The target is altered inheritance of mitochondria protein 32 from Mucorales, possibly a single domain of it.

Target sequence: MFRTTTASIFKKSSISRFYSTHQIPFDKKPFPFSRFEACCPDAEAKQAENGFVPCKSHPFPPVLGKKIDMTDPMTRPTSIRHLVGCIGSDAMEWTRAKVEAIPGIMQSIMTTENQWLKENRPQVPGDKIVLATVSERPAVSNKPDVMLFPEFKVFQGVSSSNGVIDHDSSFYHALESIWQNPYNPLPPLEDWQDIKADTVVLVCTHARRDLRCGKLGPLIVDEFNRVIQEKGLQDRVEVWGTSHFGGHKFAGNLIIHQRGLGGHVYGNVRQCHVPAIVDRHIQHGKVIQEIWRGEVTPPSI

Starting minibinder sequence: MTYELDNKKSKKENFKIAKSILKKKYGKNVEKITIEDFLDVILDNFLEDGETTVTDEEIEKNFKEYLKL

A model of the two together, with the target as the first chain:
């Protein structure tokens, strides 16, 4: 009696379920793509910065350092979950290139994880497949909040003592479950709240980590806010600055978390990409291949 | 002009060289932690980009922009 063991399948979109031990290759993943169309689709636009020419409405900031080669193959963080510490725009962490160098939610998570790892030996280290950033999203209280994707949950007011997350909290129990069994669904997330928006856009604005993100990120955020207001999407879409998550040479970096589509990373983004991102990705669930760096979470775990 | 960082050296080695030079040139007016943060960022970017060398002119241009933050 022989059984075929079904391998973990992280993505379900427009294709029927697949129950083999063979994982679907990355380049054959079954989710919709669309072509990009810049707001200035002039033939000359294809020659300026790999087909991008800033229009008058979207001024191109001075490029710091080297010319960005937009034809370079892009890479993504290795992750299936994303933890986002909500610390507001005025947090001391923003004064540093490494947000964990300041006492706060990121440092507390890292300290608590290190203590847990000394006592436990998971077969797959959970920290290597969990992306962790902080964002300018304000907390509800004087304690930090943490968003979790793809679950689309937020824990409000994370408590710690001496820089260690309180072990009695539902927040700690979720972290422990992730560290122990990173590929498994979480147990019920008691005391977590649903994120009301169906889409959360996280734009790298972390100037102290990357000068290009510091220049481009705020411009991208401003354009998202303009387009979202123009289309009446304020109740469905949140847009926040985030700390850096890798891929500095693809500056113009952002993550879009969307219910039912998962988390996706874009790079080489400029302001004139934003209307197309809102129309295609946010409103119609179509990933724009030309600026897509990859998936950072599946639609669900 | 006076130094050249090299991706064939370790990150620690390059950091020590660059830190000494920037501290000597800017250390009176710029906090040590700001120099160290900048260098950590630039060296990570340099190594991740696969660059073979980076000149002191390019580093200093980026450092001056960093100081405006």

All structures and binding outcomes described here came from computational prediction, and none was measured.

The first variant, N62T, was predicted to bind far worse than the starting sequence. N62, in the binder's third helix, had only grazed target L211, yet with threonine there the complex could not be modelled with confidence. So faint a contact does not explain the result. Threonine branches close to the backbone and suits helices poorly, so it may have disturbed the binder's own structure.

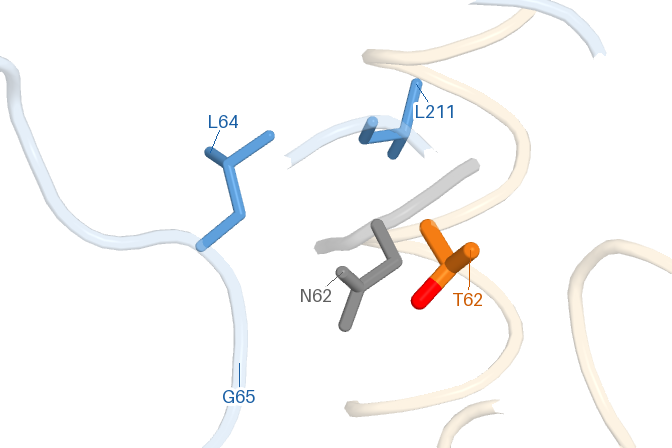
N62T is laid onto the earlier design's pose near target L64, G65 and L211, with the old side chain gray, the new one orange and the target's residues blue. The close-ups each come from a single predicted structure, whose polar contacts are dashed; only those that persist from model to model count as bonds in the text.

With L69Y, predicted affinity rose. The leucine at the binder's C-terminus had rested against target A207 and L211, and tyrosine kept those contacts while also reaching G214. Glycine leaves the backbone exposed, and the broad aromatic ring probably covered more of this nonpolar patch than leucine could. Although binder D49 lost its contact with target K249, this variant became the parent sequence.

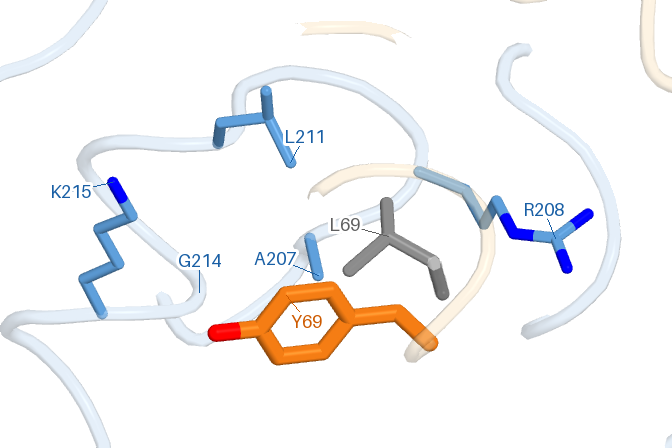
L69Y is shown with target A207, R208, L211, G214 and K215.

Combining I42L, D44A, E48Q and E65D gave a large predicted loss and no reliable binding pose. In the parent, binder E48 had lain against target H248 and hydrogen-bonded to it, E65 had touched target L211, D44 had brushed target R209, and I42 had made no steady contact. The replacements removed negative charge from the second helix and shortened the side chain beside L211. Either could have mattered, but their effects could not be separated.

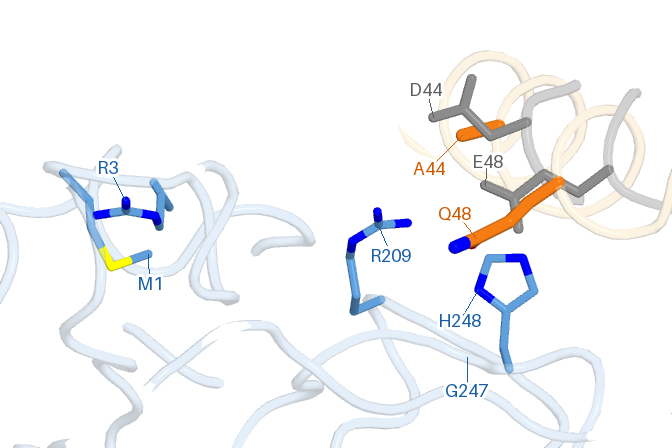
E48Q and D44A are shown with target residues including R209, G247 and H248.

Predicted affinity fell sharply with K11L. This lysine, in the binder's first helix, had no steady contact with the target, and the variant could not be placed with confidence. The contacts offered no explanation for the loss.

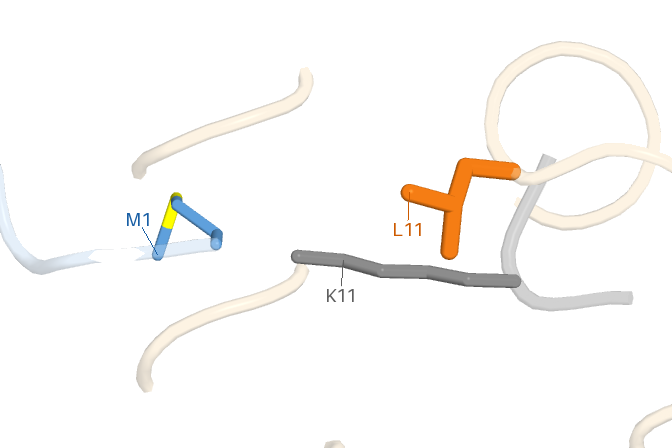
K11L is laid onto the earlier design's pose near target M1.

The variant carrying I42W and D49Q was predicted to bind much worse, with no dependable pose. Binder D49, at the end of the second helix, had formed a salt bridge with target R212 and lain against target K66, with which it shared a backbone hydrogen bond. Glutamine is neutral and cannot form a salt bridge. Tryptophan, meanwhile, added bulk at a position with no steady target contact and may have crowded the binder's fold.

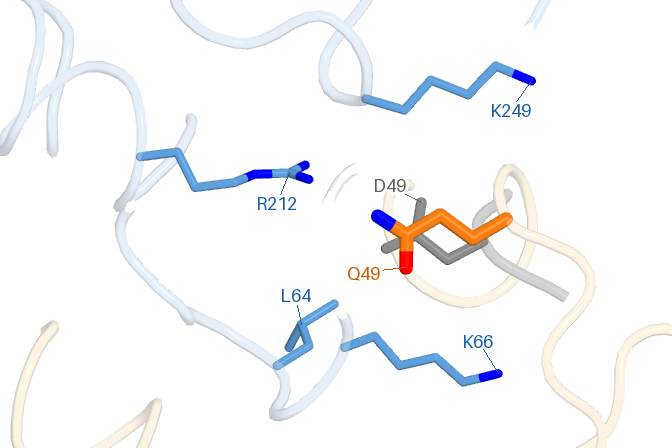
D49Q is shown with target L64, K66, R212 and K249.

E31S together with Y69L produced a predicted loss. Binder loop position 31 made no steady target contact with either side chain. Leucine at 69 still met target A207 and L211 but no longer reached G214. Elsewhere, binder N45 lost contact with target H248, while binder E65 gained one with target L64. The result agreed with the earlier preference for tyrosine, though E31S may have contributed.

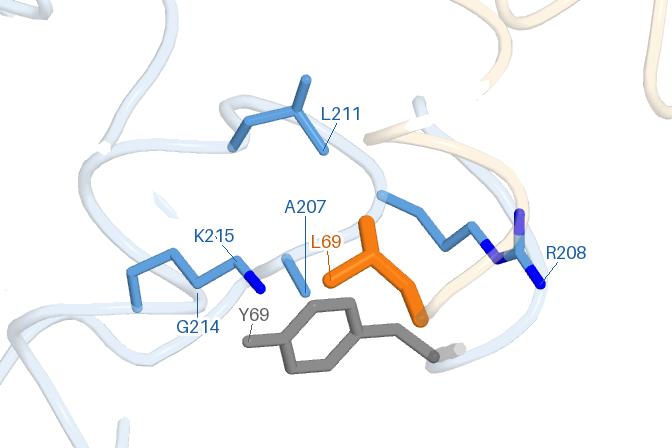
Y69L is shown with target A207, R208, L211, G214 and K215.

Predicted affinity decreased steeply when D37E, N62Y, E65R and Y66L were introduced together, and the pose became uncertain. Binder D37 had been closely fitted to a target loop, forming a salt bridge with R96 and a hydrogen bond to the backbone of A97. Binder N62, E65 and Y66 had all touched target L211, and Y66 had also lain against target R208 and hydrogen-bonded to its backbone. Leucine has no hydroxyl to offer such a bond, and arginine at 65 brought positive charge toward an already basic surface. No single replacement could be blamed.

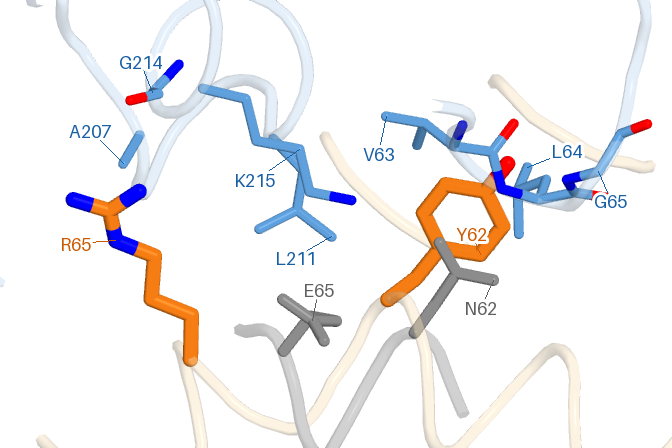
E65R and N62Y are laid onto the earlier design's pose near target residues including L64, L211 and K215.

The pair D6K and S20K brought a predicted gain and was carried forward into the parent sequence. Neither binder position, one in the N-terminal loop and the other in the first helix, touched the target steadily before or after. Lysine favors helices more than serine does, so an effect on the binder's fold was possible, but the contacts did not account for the gain.

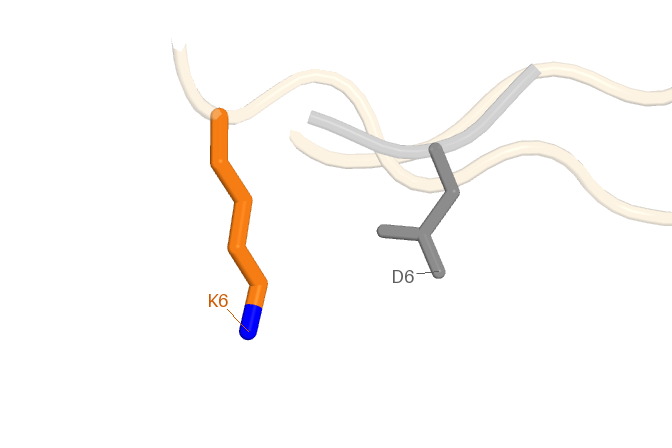
D6K is shown with the old binder laid onto the new pose and no target residue close enough to draw.

With D49T and N62R, the binder was predicted to bind far worse and had no trustworthy pose. Binder D49 had touched target K66 and paired with target R212, whereas N62 had only skimmed target L211. Removing a carboxylate and adding an arginine both made the binder more positive, which may have suited this basic region of the target poorly.

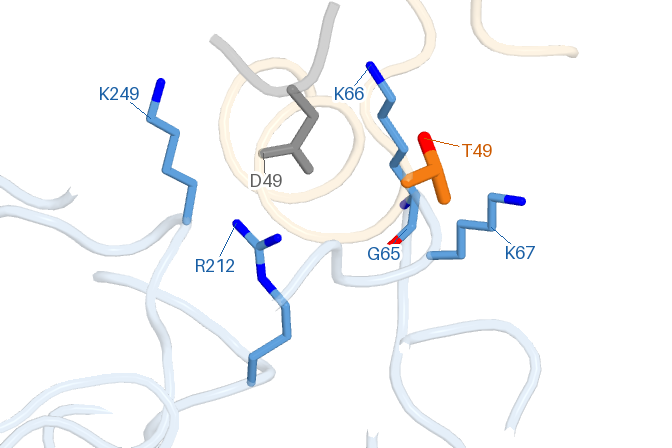
D49T is laid onto the earlier design's pose near target residues including K66, R212 and K249.

Predicted affinity fell with D37E and D49N. Glutamate at binder position 37 kept the salt bridge to target R96 and the hydrogen bond to the A97 backbone, but no longer sat snugly against A97. Asparagine at 49 exchanged the salt bridge with target R212 for a hydrogen bond and lost contact with target K66. Binder I33 and N45 also drew away from target R96 and H248, respectively. These conservative replacements thus preserved a pose but appeared to loosen both ends of the second helix.

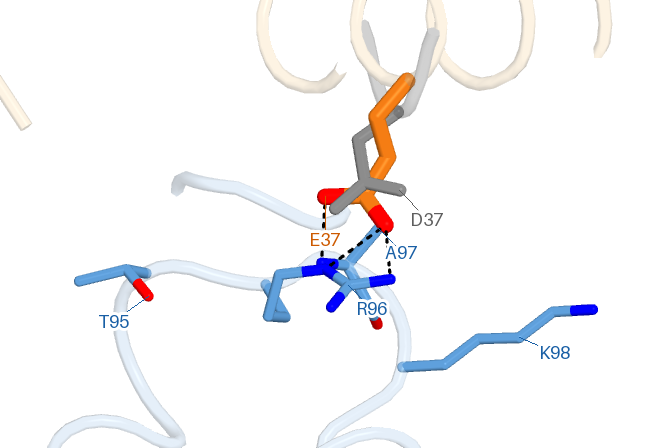
D37E is shown with target T95, R96, A97 and K98.

E48D combined with D49Q was predicted to bind worse. Binder E48 had rested against target H248, whereas the shorter aspartate hydrogen-bonded to it and leaned on target K249. Glutamine at 49 still touched target K66 but lacked the salt bridge to R212. Binder N45 gave up its contacts with target R209 and H248 and hydrogen-bonded to R212 instead. A new salt bridge from binder D44 to target R209 and a contact between binder E65 and target K215 apparently did not compensate.

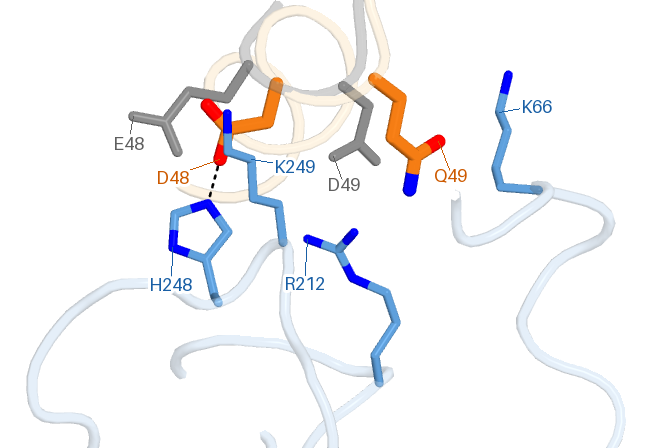
E48D and D49Q are shown with target K66, R212, H248 and K249.

Predicted affinity increased with E31D, L47V, E51K and N62E, and this variant became the parent sequence. None of the new side chains touched the target steadily. Of the old ones, binder E51 had grazed target K66 and binder N62 had grazed target L211. The pose shifted, however, and salt bridges formed between binder E36 and target R96 and between binder D44 and target K98. The gain plausibly came from this better pairing of existing acids with the target's basic loop, although the replacement responsible was not identified.

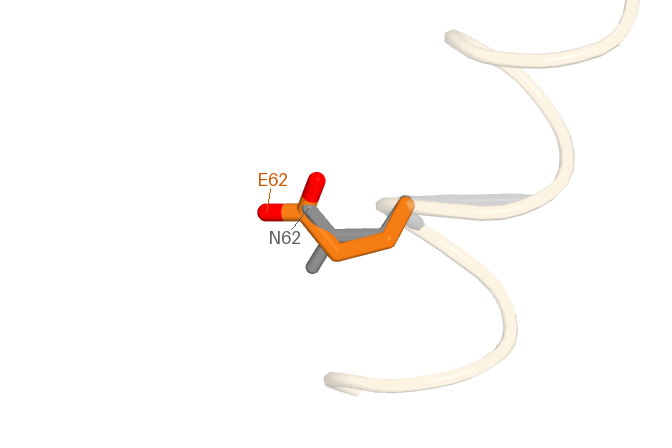
N62E is shown with the old binder laid onto the new pose and no target residue within drawing range.

D56E and E58Q together left predicted affinity about the same. Both positions lay in the binder's third helix and had no steady target contact before or after, so the parent was retained with no sign that either mattered to the interface.

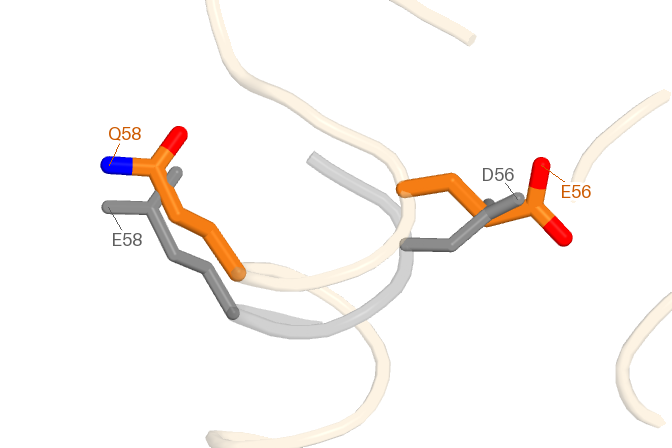
D56E and E58Q are shown with no target residue near enough to draw.

D56E alone likewise made no appreciable difference to predicted binding. It lengthened an acidic side chain that did not engage the target, and the parent sequence stayed as it was.

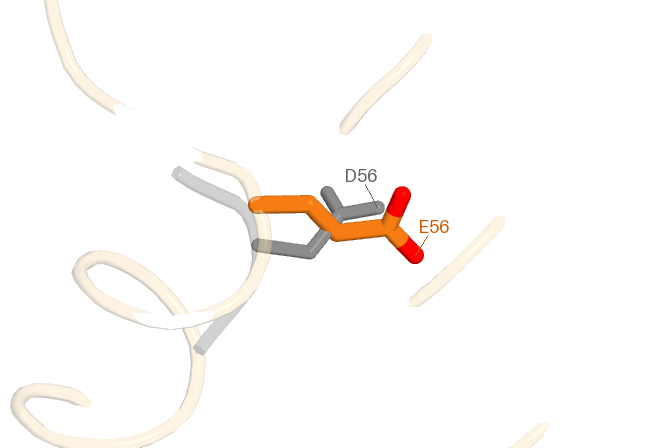
D56E is shown with no target residue close enough to appear.

A large predicted loss followed E36K, D37N, E48G and D49N, and no convincing pose remained. In the parent, binder E36 had paired with target R96, while D37 had formed salt bridges with target R96 and R208 and a hydrogen bond to the A97 backbone. Binder E48 had lain along target G246, G247 and H248, bonding to the G247 backbone. Binder D49 had hydrogen-bonded to target H248 and touched K249. The variant stripped acids from both ends of the second helix and put a lysine where it could repel R96, which together probably undid the charge complementarity.

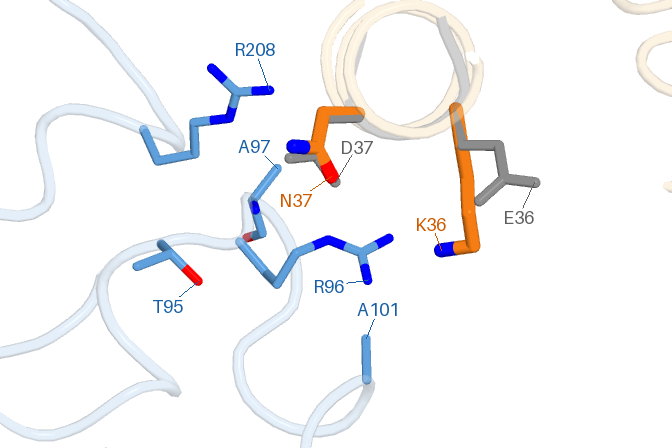
D37N and E36K are laid onto the earlier design's pose near target residues including R96, A97 and R208.

The variant with N14A and D56E was predicted to bind better and became the parent sequence. Neither binder position made steady target contact before or after. Because D56E alone had been neutral in the same parent, N14A was the likely source of the gain. The contacts did not explain it, but alanine favors helices much more than asparagine does and may have steadied the first helix.

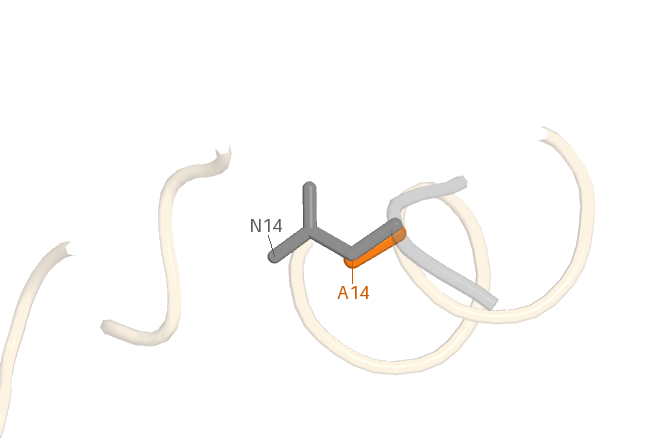
N14A is shown with no target residue nearby to draw.

Predicted affinity dropped greatly with T34K, D37A, N45D and D49N, and the binder could no longer be placed reliably. Alanine at 37 could supply neither the salt bridges to target R96 and R208 nor the side-chain hydrogen bond to the A97 backbone. Binder T34 had lightly touched target R208, so lysine there risked repulsion. Binder N45 had hydrogen-bonded to target R209 and rested against H248, and binder D49 had hydrogen-bonded to H248. Losing D37 was a plausible cause, but it was not isolated.

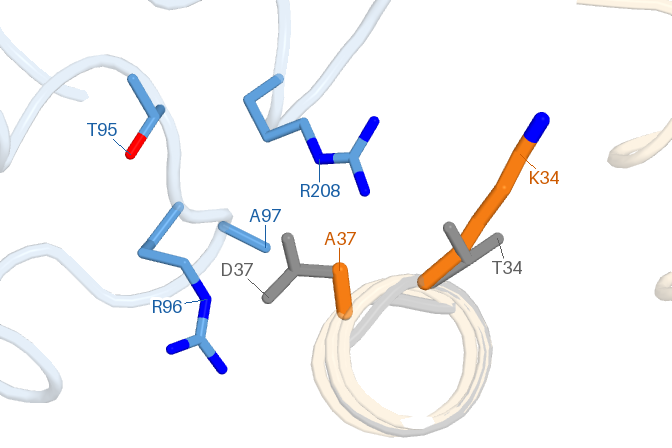
D37A and T34K are laid onto the earlier design's pose near target T95, R96, A97 and R208.

The best design overall carried D6K, N14A, S20K, E31D, L47V, E51K, D56E, N62E and L69Y. It was predicted to bind far better than the starting sequence, and its interface was modelled with confidence.

Final sequence: MTYELKNKKSKKEAFKIAKKILKKKYGKNVDKITIEDFLDVILDNFVEDGKTTVTEEEIEKEFKEYLKY

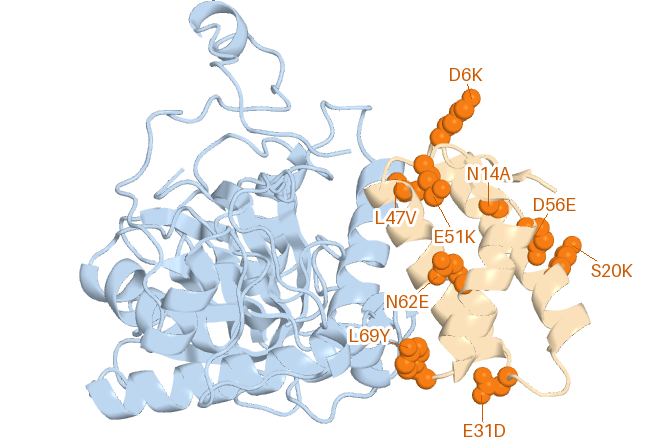
The whole final complex is shown with the target pale blue, the binder pale orange and the side chains that differ from the start as orange spheres.

The predictions favored a binder that laid an acidic second helix along this target's basic surface. At one end, binder D37 paired with target R96 and R208 and bonded to the A97 backbone, supported by binder E36 and I33 at R96. In the middle, binder D40 lay against target K98, D44 formed a salt bridge with it, and the small nonpolar V41 met target R209. At the other end, binder N45 hydrogen-bonded to target R209, E48 to the backbone of target G247, and D49 to target H248. At binder position 69, beside target L211, tyrosine was preferred to leucine.

The predictions argued against neutralizing or resizing binder D37, E48 and D49. Every variant that altered one of them lost predicted affinity, although each also carried other replacements. Threonine at binder position 62 and leucine at 11 were each strongly disfavored alone, and positive charge facing the target's arginines appeared best avoided. Even the final design left binder K8 close to target K128. Most retained replacements made no steady target contact, suggesting that the predictions rewarded keeping the acidic face intact while adjusting the structure that held it in place.